# Substitutions in an antibody Fv against an mRNA interferase

Target, an mRNA interferase from a Deltaproteobacteria bacterium: MVIRRGQIWWVDFADRGGSEPGYRHPALVLQRDEVNASRIATVVVCVLTSNRALARAPGNTLLPRRATRLARDCVANASQLATVNKDDLDQLIATLPRDLLAKVSRGVGWFLQLES

Starting Fv: VH: QVQLVQSGAEVKKPGSSVKVSCKASGGDIDDLILGWVRQAPGQGLEWVGSVDPSMDIINYARKFQGRVTITADKSSNIAYMELTSLRFEDTAVYYCARIVLTISPENPFDYSETMAVWGQGTTVTVSS VL: QSALTQPPSASGSPGQSVTISCTGTYNGFVNLNGVSWYQQHAGKVPKLMIFEVSKRPSGVPDRFSGSKSGNTASLTVSGLQAEDEADYYCSSSRNLFHVFVFGGGTKLTVL

Folding the sequences together gives this model.
Amino acid sequence: MVIRRGQIWWVDFADRGGSEPGYRHPALVLQRDEVNASRIATVVVCVLTSNRALARAPGNTLLPRRATRLARDCVANASQLATVNKDDLDQLIATLPRDLLAKVSRGVGWFLQLES
Amino acid sequence: QVQLVQSGAEVKKPGSSVKVSCKASGGDIDDLILGWVRQAPGQGLEWVGSVDPSMDIINYARKFQGRVTITADKSSNIAYMELTSLRFEDTAVYYCARIVLTISPENPFDYSETMAVWGQGTTVTVSS
Amino acid sequence: QSALTQPPSASGSPGQSVTISCTGTYNGFVNLNGVSWYQQHAGKVPKLMIFEVSKRPSGVPDRFSGSKSGNTASLTVSGLQAEDEADYYCSSSRNLFHVFVFGGGTKLTVL
Repeated sequence: MVIRRGQIWWVDFADRGGSEPGYRHPALVLQRDEVNASRIATVVVCVLTSNRALARAPGNTLLPRRATRLARDCVANASQLATVNKDDLDQLIATLPRDLLAKVSRGVGWFLQLES
Repeated sequence: QVQLVQSGAEVKKPGSSVKVSCKASGGDIDDLILGWVRQAPGQGLEWVGSVDPSMDIINYARKFQGRVTITADKSSNIAYMELTSLRFEDTAVYYCARIVLTISPENPFDYSETMAVWGQGTTVTVSS
Repeated sequence: QSALTQPPSASGSPGQSVTISCTGTYNGFVNLNGVSWYQQHAGKVPKLMIFEVSKRPSGVPDRFSGSKSGNTASLTVSGLQAEDEADYYCSSSRNLFHVFVFGGGTKLTVL
């Protein structure tokens, strides 16, 4: 499977201890492709939520449904960045257009204080 | 404003299945996130699973995976929870509940999901 | 067993304060920053009393308060009244994943 930055996947957020429920949720790949192509076992993703009110939070980006091919508009939630195993990426949903990916990246950069 | 009305009590035999309905009124089911919670007699609350029909997100508690199916029918405005291979310990009241996100007006990073609106419950008795 | 641990019972006399604890047993999933509390009278449906550790929905009296210290959340019922006799459940969720866990419940008795 080929994982690329800007792809939206169904991700299996598996229970780390085996006693908690597993859950499946859409997320956007933010990790650089040079790293995605390597033998590293993990990938950094940004969780997408249907709660459009969260678009008002600084660093968050509203994503129209046409761009994500999800049933509703959603929000890339900069406060929900996660490291998951590459094997936890279950199903590719779509690839985000470059202009929206740049906007998400800028918002995450602000959230992490990476911008100058 | 949103109300959840569940189907009536059911008596089932071990090994059979039950399908509990939850009809939404005062809102479109596509705009609702619903959770299912059960409570065995004299016991506590137990999350069974949840559905977000708008994004086709369905999650189940590990204990019920393989035996439970949660669906939402947009045309009838009804959500369903079906539990198969019933056992005596599946005797419980089954609730549907609306999951809502609350965001602090003072801080947009302070938010949580809660079960704010509950159906009246459906008693399922598994008896031979 | 539940990832959230509550005492099975608590009691107090009218006018006193009672505190019910909720302790997380696994730090990775159960983050007590978003703990909610539900009240359930016998034969009734649960009612949300506290969300986000300490916030009250409209219509919940201010004698119900919530707090957190370390990995333990607490519900305090001050000015205890007879109608406060009920079961109380703490709950946590993995926010925006719609996944919930409930504590085992605490039966509050008013003496």

The site spans strands bearing W10, F13, Y23, H25 and V47, helices bearing L54, W110 and F111, and loops bearing S50, R72 and Q80. Antibody residues are marked VH or VL, unmarked residues are the target's, and numbering is sequential along each chain.

All structures and binding outcomes here are computed predictions, not measurements. Each mutant is compared with the parent sequence, the best design so far.

## VH D56G and VH A116D

What is the expected effect of VH D56G with VH A116D on binding? Essentially none, so the parent sequence stays. VH position 56 only grazes W10 as aspartate or glycine, and neither residue at VH position 116 makes a lasting target contact.

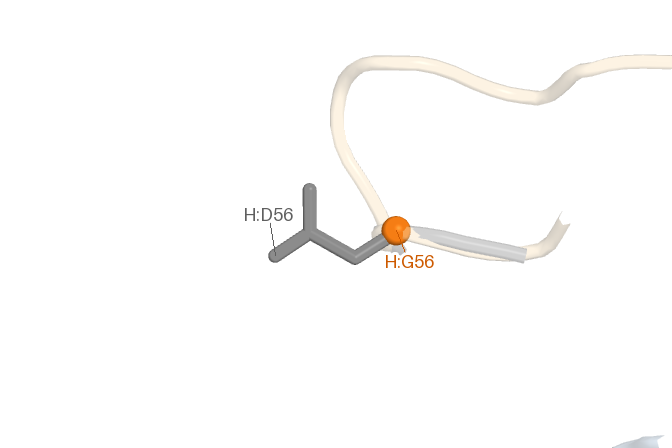
VH D56G, with the old side chain gray and the new orange; target residues, blue in other close-ups, are too distant to appear. Throughout, dashed lines are the polar contacts of just the one model drawn; the text follows the consensus of the predictions, so the two can differ.

## VH D110N and VL N95G

How does the mutant with VH D110N and VL N95G compare in affinity? It is predicted to match the parent sequence closely and is not kept. VL G95 loses a backbone hydrogen bond to Q80, which suggests that bond is dispensable. VH position 110 has no stable contact either way.

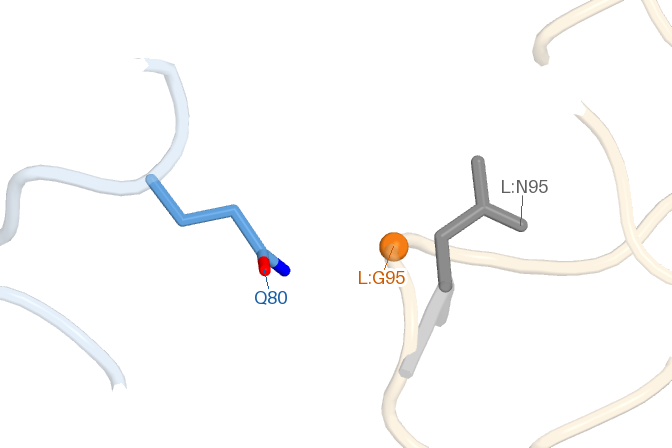
VL N95G beside target Q80.

## VH T114I and VL N95G

Do VH T114I and VL N95G make a stronger or weaker candidate? Stronger, by prediction, and both enter the parent sequence. The bond to Q80 again disappears, and neither threonine nor isoleucine at VH position 114 steadily touches the target. The contacts do not explain the gain, and neither substitution can take sole credit.

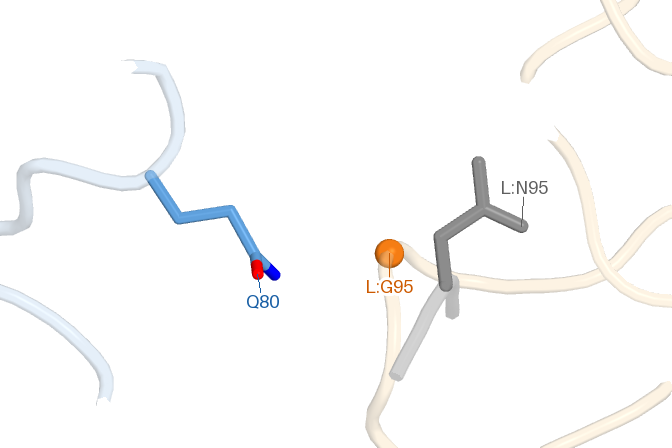
VL N95G with target Q80.

## VH D56G and VH Y111E

Which binds more tightly, the parent sequence or the mutant with VH D56G and VH Y111E? The parent is predicted to, and it stays. VH Y111 lies against target L54 and hydrogen-bonds to N77 and S79, whereas glutamate merely brushes L54. VH position 56 still grazes W10, and VH M55 gains contact with R72. The missing tyrosine is the likelier cause, though this pair cannot prove it.

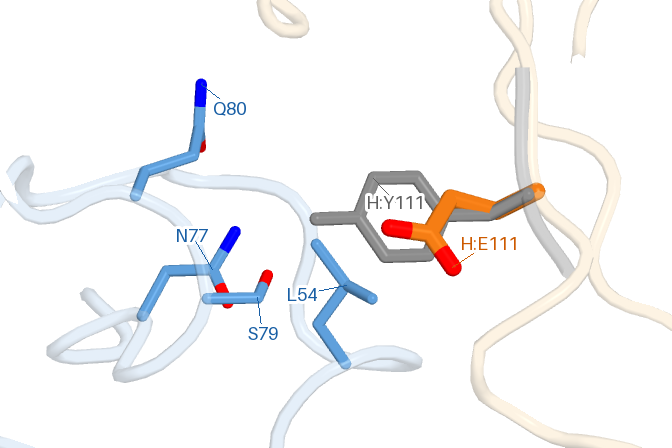
VH Y111E among target L54, N77, S79 and Q80.

## VH D52S and VH N59W

Do VH D52S and VH N59W reduce the hold on the target? Yes, the predicted hold falls sharply, and both are dropped. In the parent sequence, VH D52 hydrogen-bonds to S50, while VH N59 rests on Y23 and bonds to the R24 backbone. The mutant cannot be placed reliably. Serine may be too short, or tryptophan too bulky, to preserve these bonds.

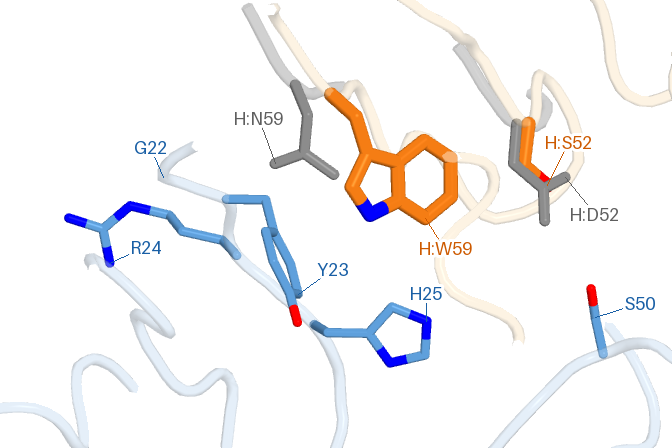
VH N59W and VH D52S near target Y23, R24, H25 and S50.

## VH Y111E

What should VH Y111E alone do to binding? It is expected to diminish binding greatly, so tyrosine stays. No trustworthy bound structure emerges. Plausibly, a charged side chain cannot replace one that both covers target L54 with a ring and bonds to N77 and S79.

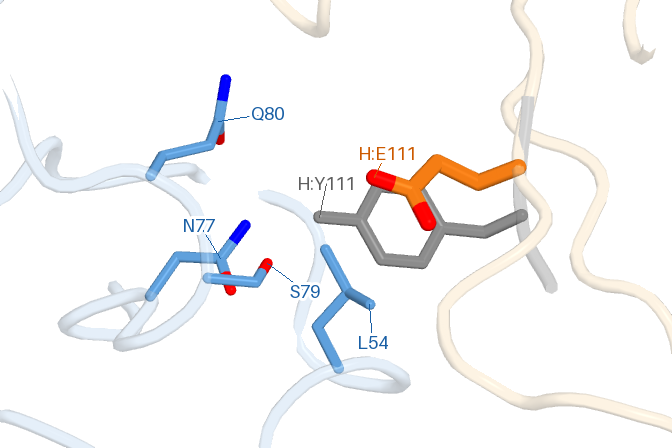
VH Y111E with target L54, N77, S79 and Q80.

## VH S54L

How does VH S54L compare with the parent sequence? It outperforms it in predicted affinity and is carried forward. Serine touches only R72, while leucine also reaches A71, so added nonpolar packing probably helps. Nearby, VH D52 trades its S50 bond for a salt bridge to R72, VH D30 gains a backbone hydrogen bond with R72, and VH M55 meets A71. VH I57 loses contact with H25.

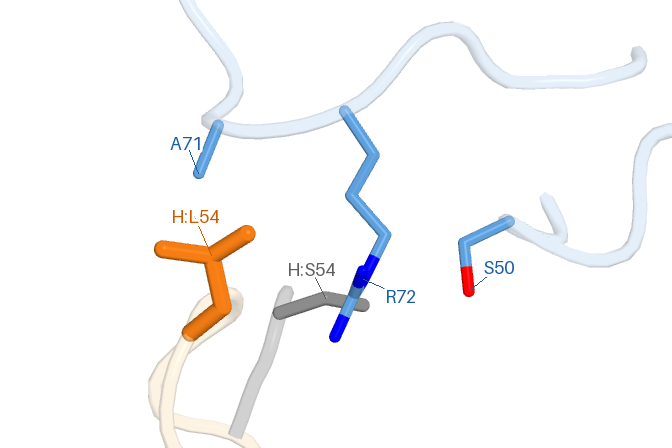
VH S54L near target S50, A71 and R72.

## VH L54D and VL F97I

Is the mutant with VH L54D and VL F97I a stronger or weaker candidate? Far weaker, the prediction suggests, and it is discarded. In the parent sequence, VH L54 covers A71 and R72, and VL F97 nestles among F13, H25 and V47. The mutant's placement is uncertain, and losing the leucine, the aromatic ring or both could be responsible.

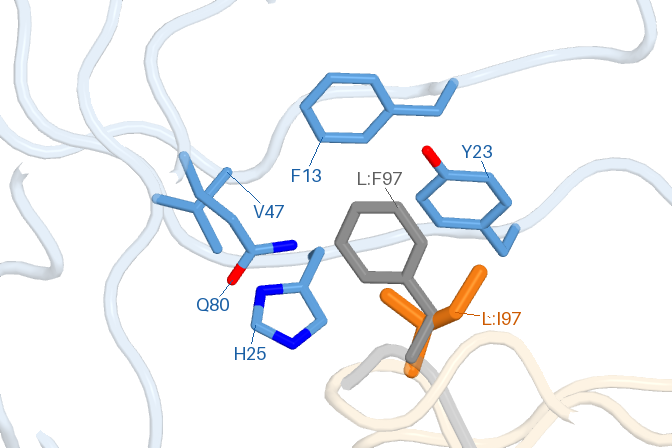
VL F97I among target F13, Y23, H25, V47 and Q80.

## VH D52E

Which binds more tightly, the VH D52E mutant or the parent sequence? The mutant, as modelled, and it becomes the parent. Glutamate hydrogen-bonds to S50 in place of aspartate's salt bridge to R72, and VH D31 now pairs with R72. The extra methylene may let the antibody satisfy both target residues at once. VH Q65 loses contact with P21.

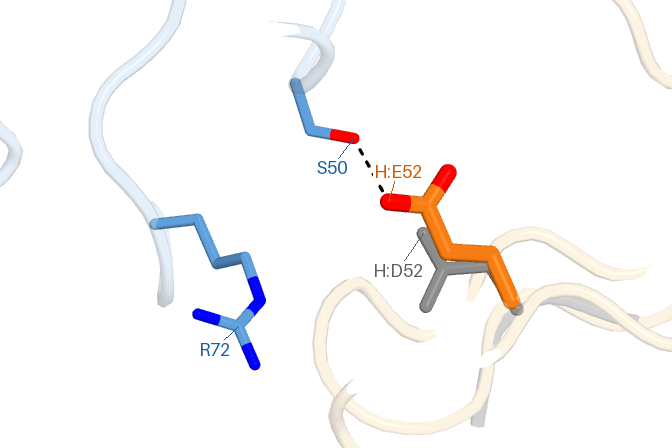
VH D52E with target S50 and R72.

## VH M55Q

Does VH M55Q loosen the hold? Yes, the computed hold is reduced, so methionine stays. It fits against S50, L70, A71, R72 and C74, whereas glutamine keeps only A71 and R72, hydrogen-bonding to their backbone. These bonds apparently cannot repay the lost packing, even with VL R94 now bonding to Y23 and VL L96 touching target L54.

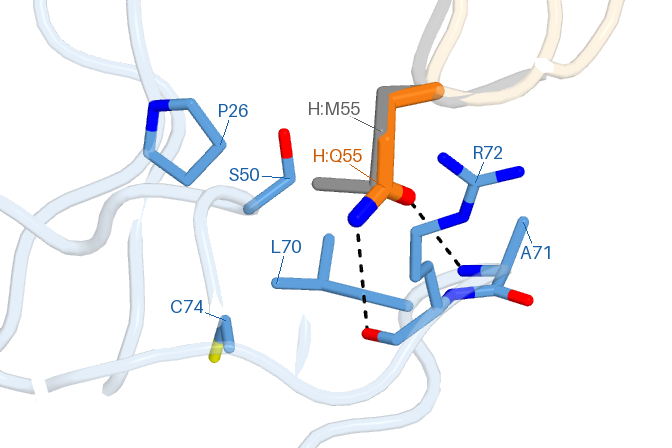
VH M55Q among target S50, L70, A71, R72 and C74.

## VH P108I and VL R94T

What effect should VH P108I with VL R94T have? Binding is expected to stay about level, and neither is kept. Isoleucine touches A57 as proline does. VL T94 gives up the salt bridge to D15, but VH R62 takes it over, perhaps compensating. Contacts of VH F109 with W110 and VL L96 with Q80 also lapse.

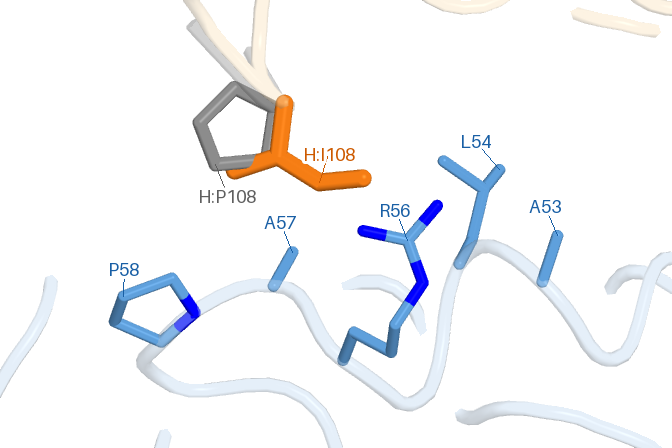
VH P108I near target A53, L54, R56, A57 and P58.

## VL L96W

How does VL L96W compare in affinity? It is predicted to fall short of the parent sequence, which stands. Tryptophan keeps leucine's contacts with T49 and Q80 and adds V47, while VH I57 gains H25 and VL F97 gains Y23. The added contacts do not explain the decline, though the large ring may fit awkwardly.

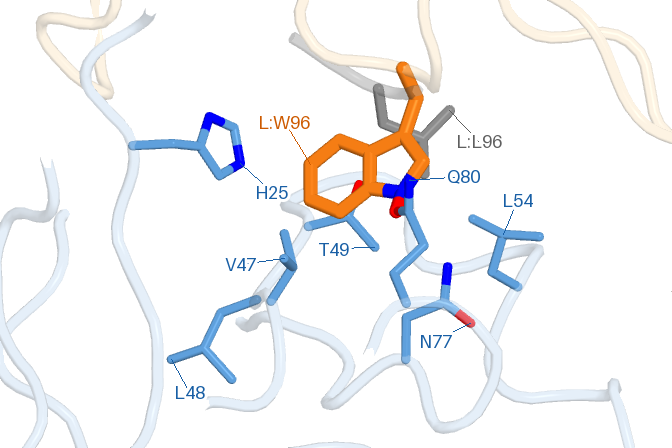
VL L96W with target residues including V47, T49 and Q80.

## VH Y111E in the current parent sequence

Does VH Y111E now make a stronger or weaker candidate? Weaker, according to the prediction, so it is set aside. Glutamate does lie against target L54 here, but the bonds to N77 and S79 vanish, and VL L96 leaves T49 and Q80. Touching L54 alone seems insufficient.

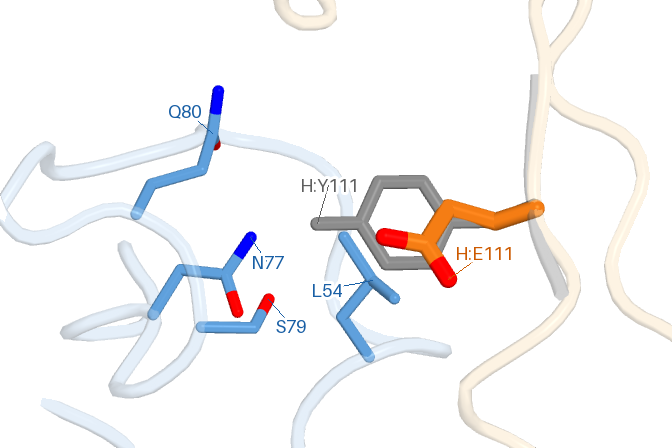
VH Y111E beside target L54, N77, S79 and Q80.

## VH D56G

Which binds more tightly, the parent sequence or the mutant with VH D56G alone? Neither; they are modelled as equivalent, and the parent stays. Both residues skim W10, and VL F29 gains contact with R16. This supports blaming VH Y111E for the earlier decline when the two were paired.

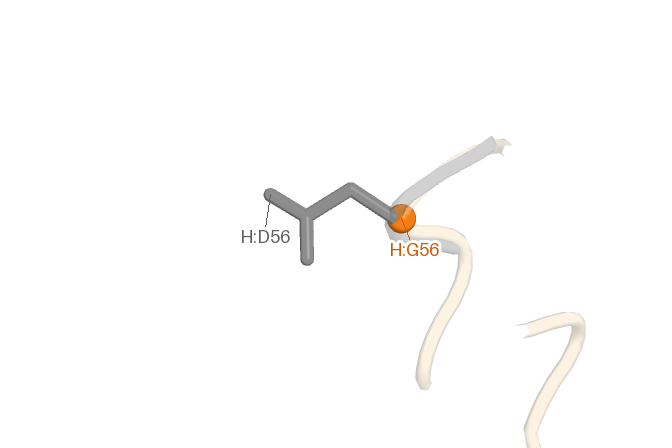
VH D56G, with no target residue near enough to draw.

## VH L54S and VH F109G

Do VH L54S and VH F109G reduce the hold? Yes, the predicted hold weakens, and neither is adopted. Serine hydrogen-bonds to R72 but loses A71, as does VH M55. Glycine abandons phenylalanine's packing with P58, W110 and F111. New contacts elsewhere, including a salt bridge from VH D30 to R72, seem not to compensate. Because VH L54S reverses an earlier gain, the ring's own contribution remains unknown.

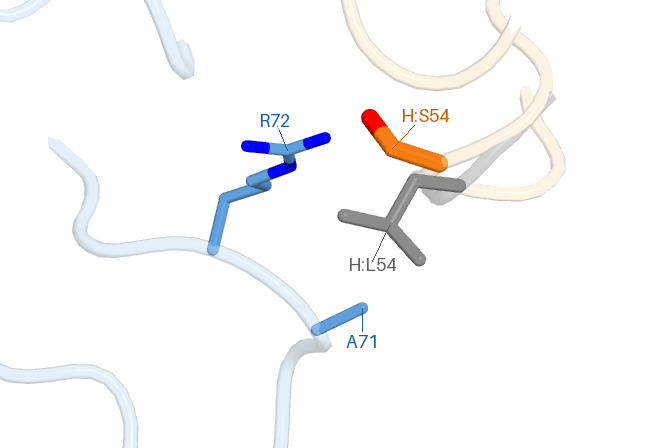
VH L54S beside target A71 and R72.

## The resulting design

The best design carries VH D52E, VH S54L, VH T114I and VL N95G. It has a confidently modelled interface and is predicted to bind far better than the starting Fv.

Final Fv: VH: QVQLVQSGAEVKKPGSSVKVSCKASGGDIDDLILGWVRQAPGQGLEWVGSVEPLMDIINYARKFQGRVTITADKSSNIAYMELTSLRFEDTAVYYCARIVLTISPENPFDYSEIMAVWGQGTTVTVSS VL: QSALTQPPSASGSPGQSVTISCTGTYNGFVNLNGVSWYQQHAGKVPKLMIFEVSKRPSGVPDRFSGSKSGNTASLTVSGLQAEDEADYYCSSSRGLFHVFVFGGGTKLTVL

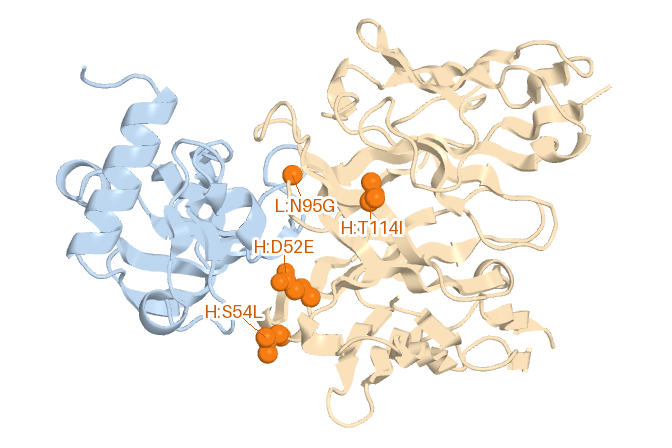
The final complex, with the target pale blue, the antibody pale orange and side chains that differ from the start as orange spheres.

## What this target wants from a binder

Around A71 and R72, the predictions favor nonpolar packing from VH L54 and VH M55, with VH E52 reaching S50 and the acidic VH D31 pairing with R72. At VH position 111 they favor tyrosine, which combines packing on target L54 with hydrogen bonds to N77 and S79.

The favored design also keeps VL F97 against F13, H25 and V47, VH F109 against P58, W110 and F111, and VH N59 at the R24 backbone. These two rings and the small amide look worth preserving, although each is changed only alongside another substitution. VH position 56 tolerates glycine.

The predictions argue against glutamate at VH position 111, glutamine at VH position 55 and tryptophan in place of VL L96. The last two suggest that extra hydrogen bonds or contacts help only when the side chain also suits its surroundings.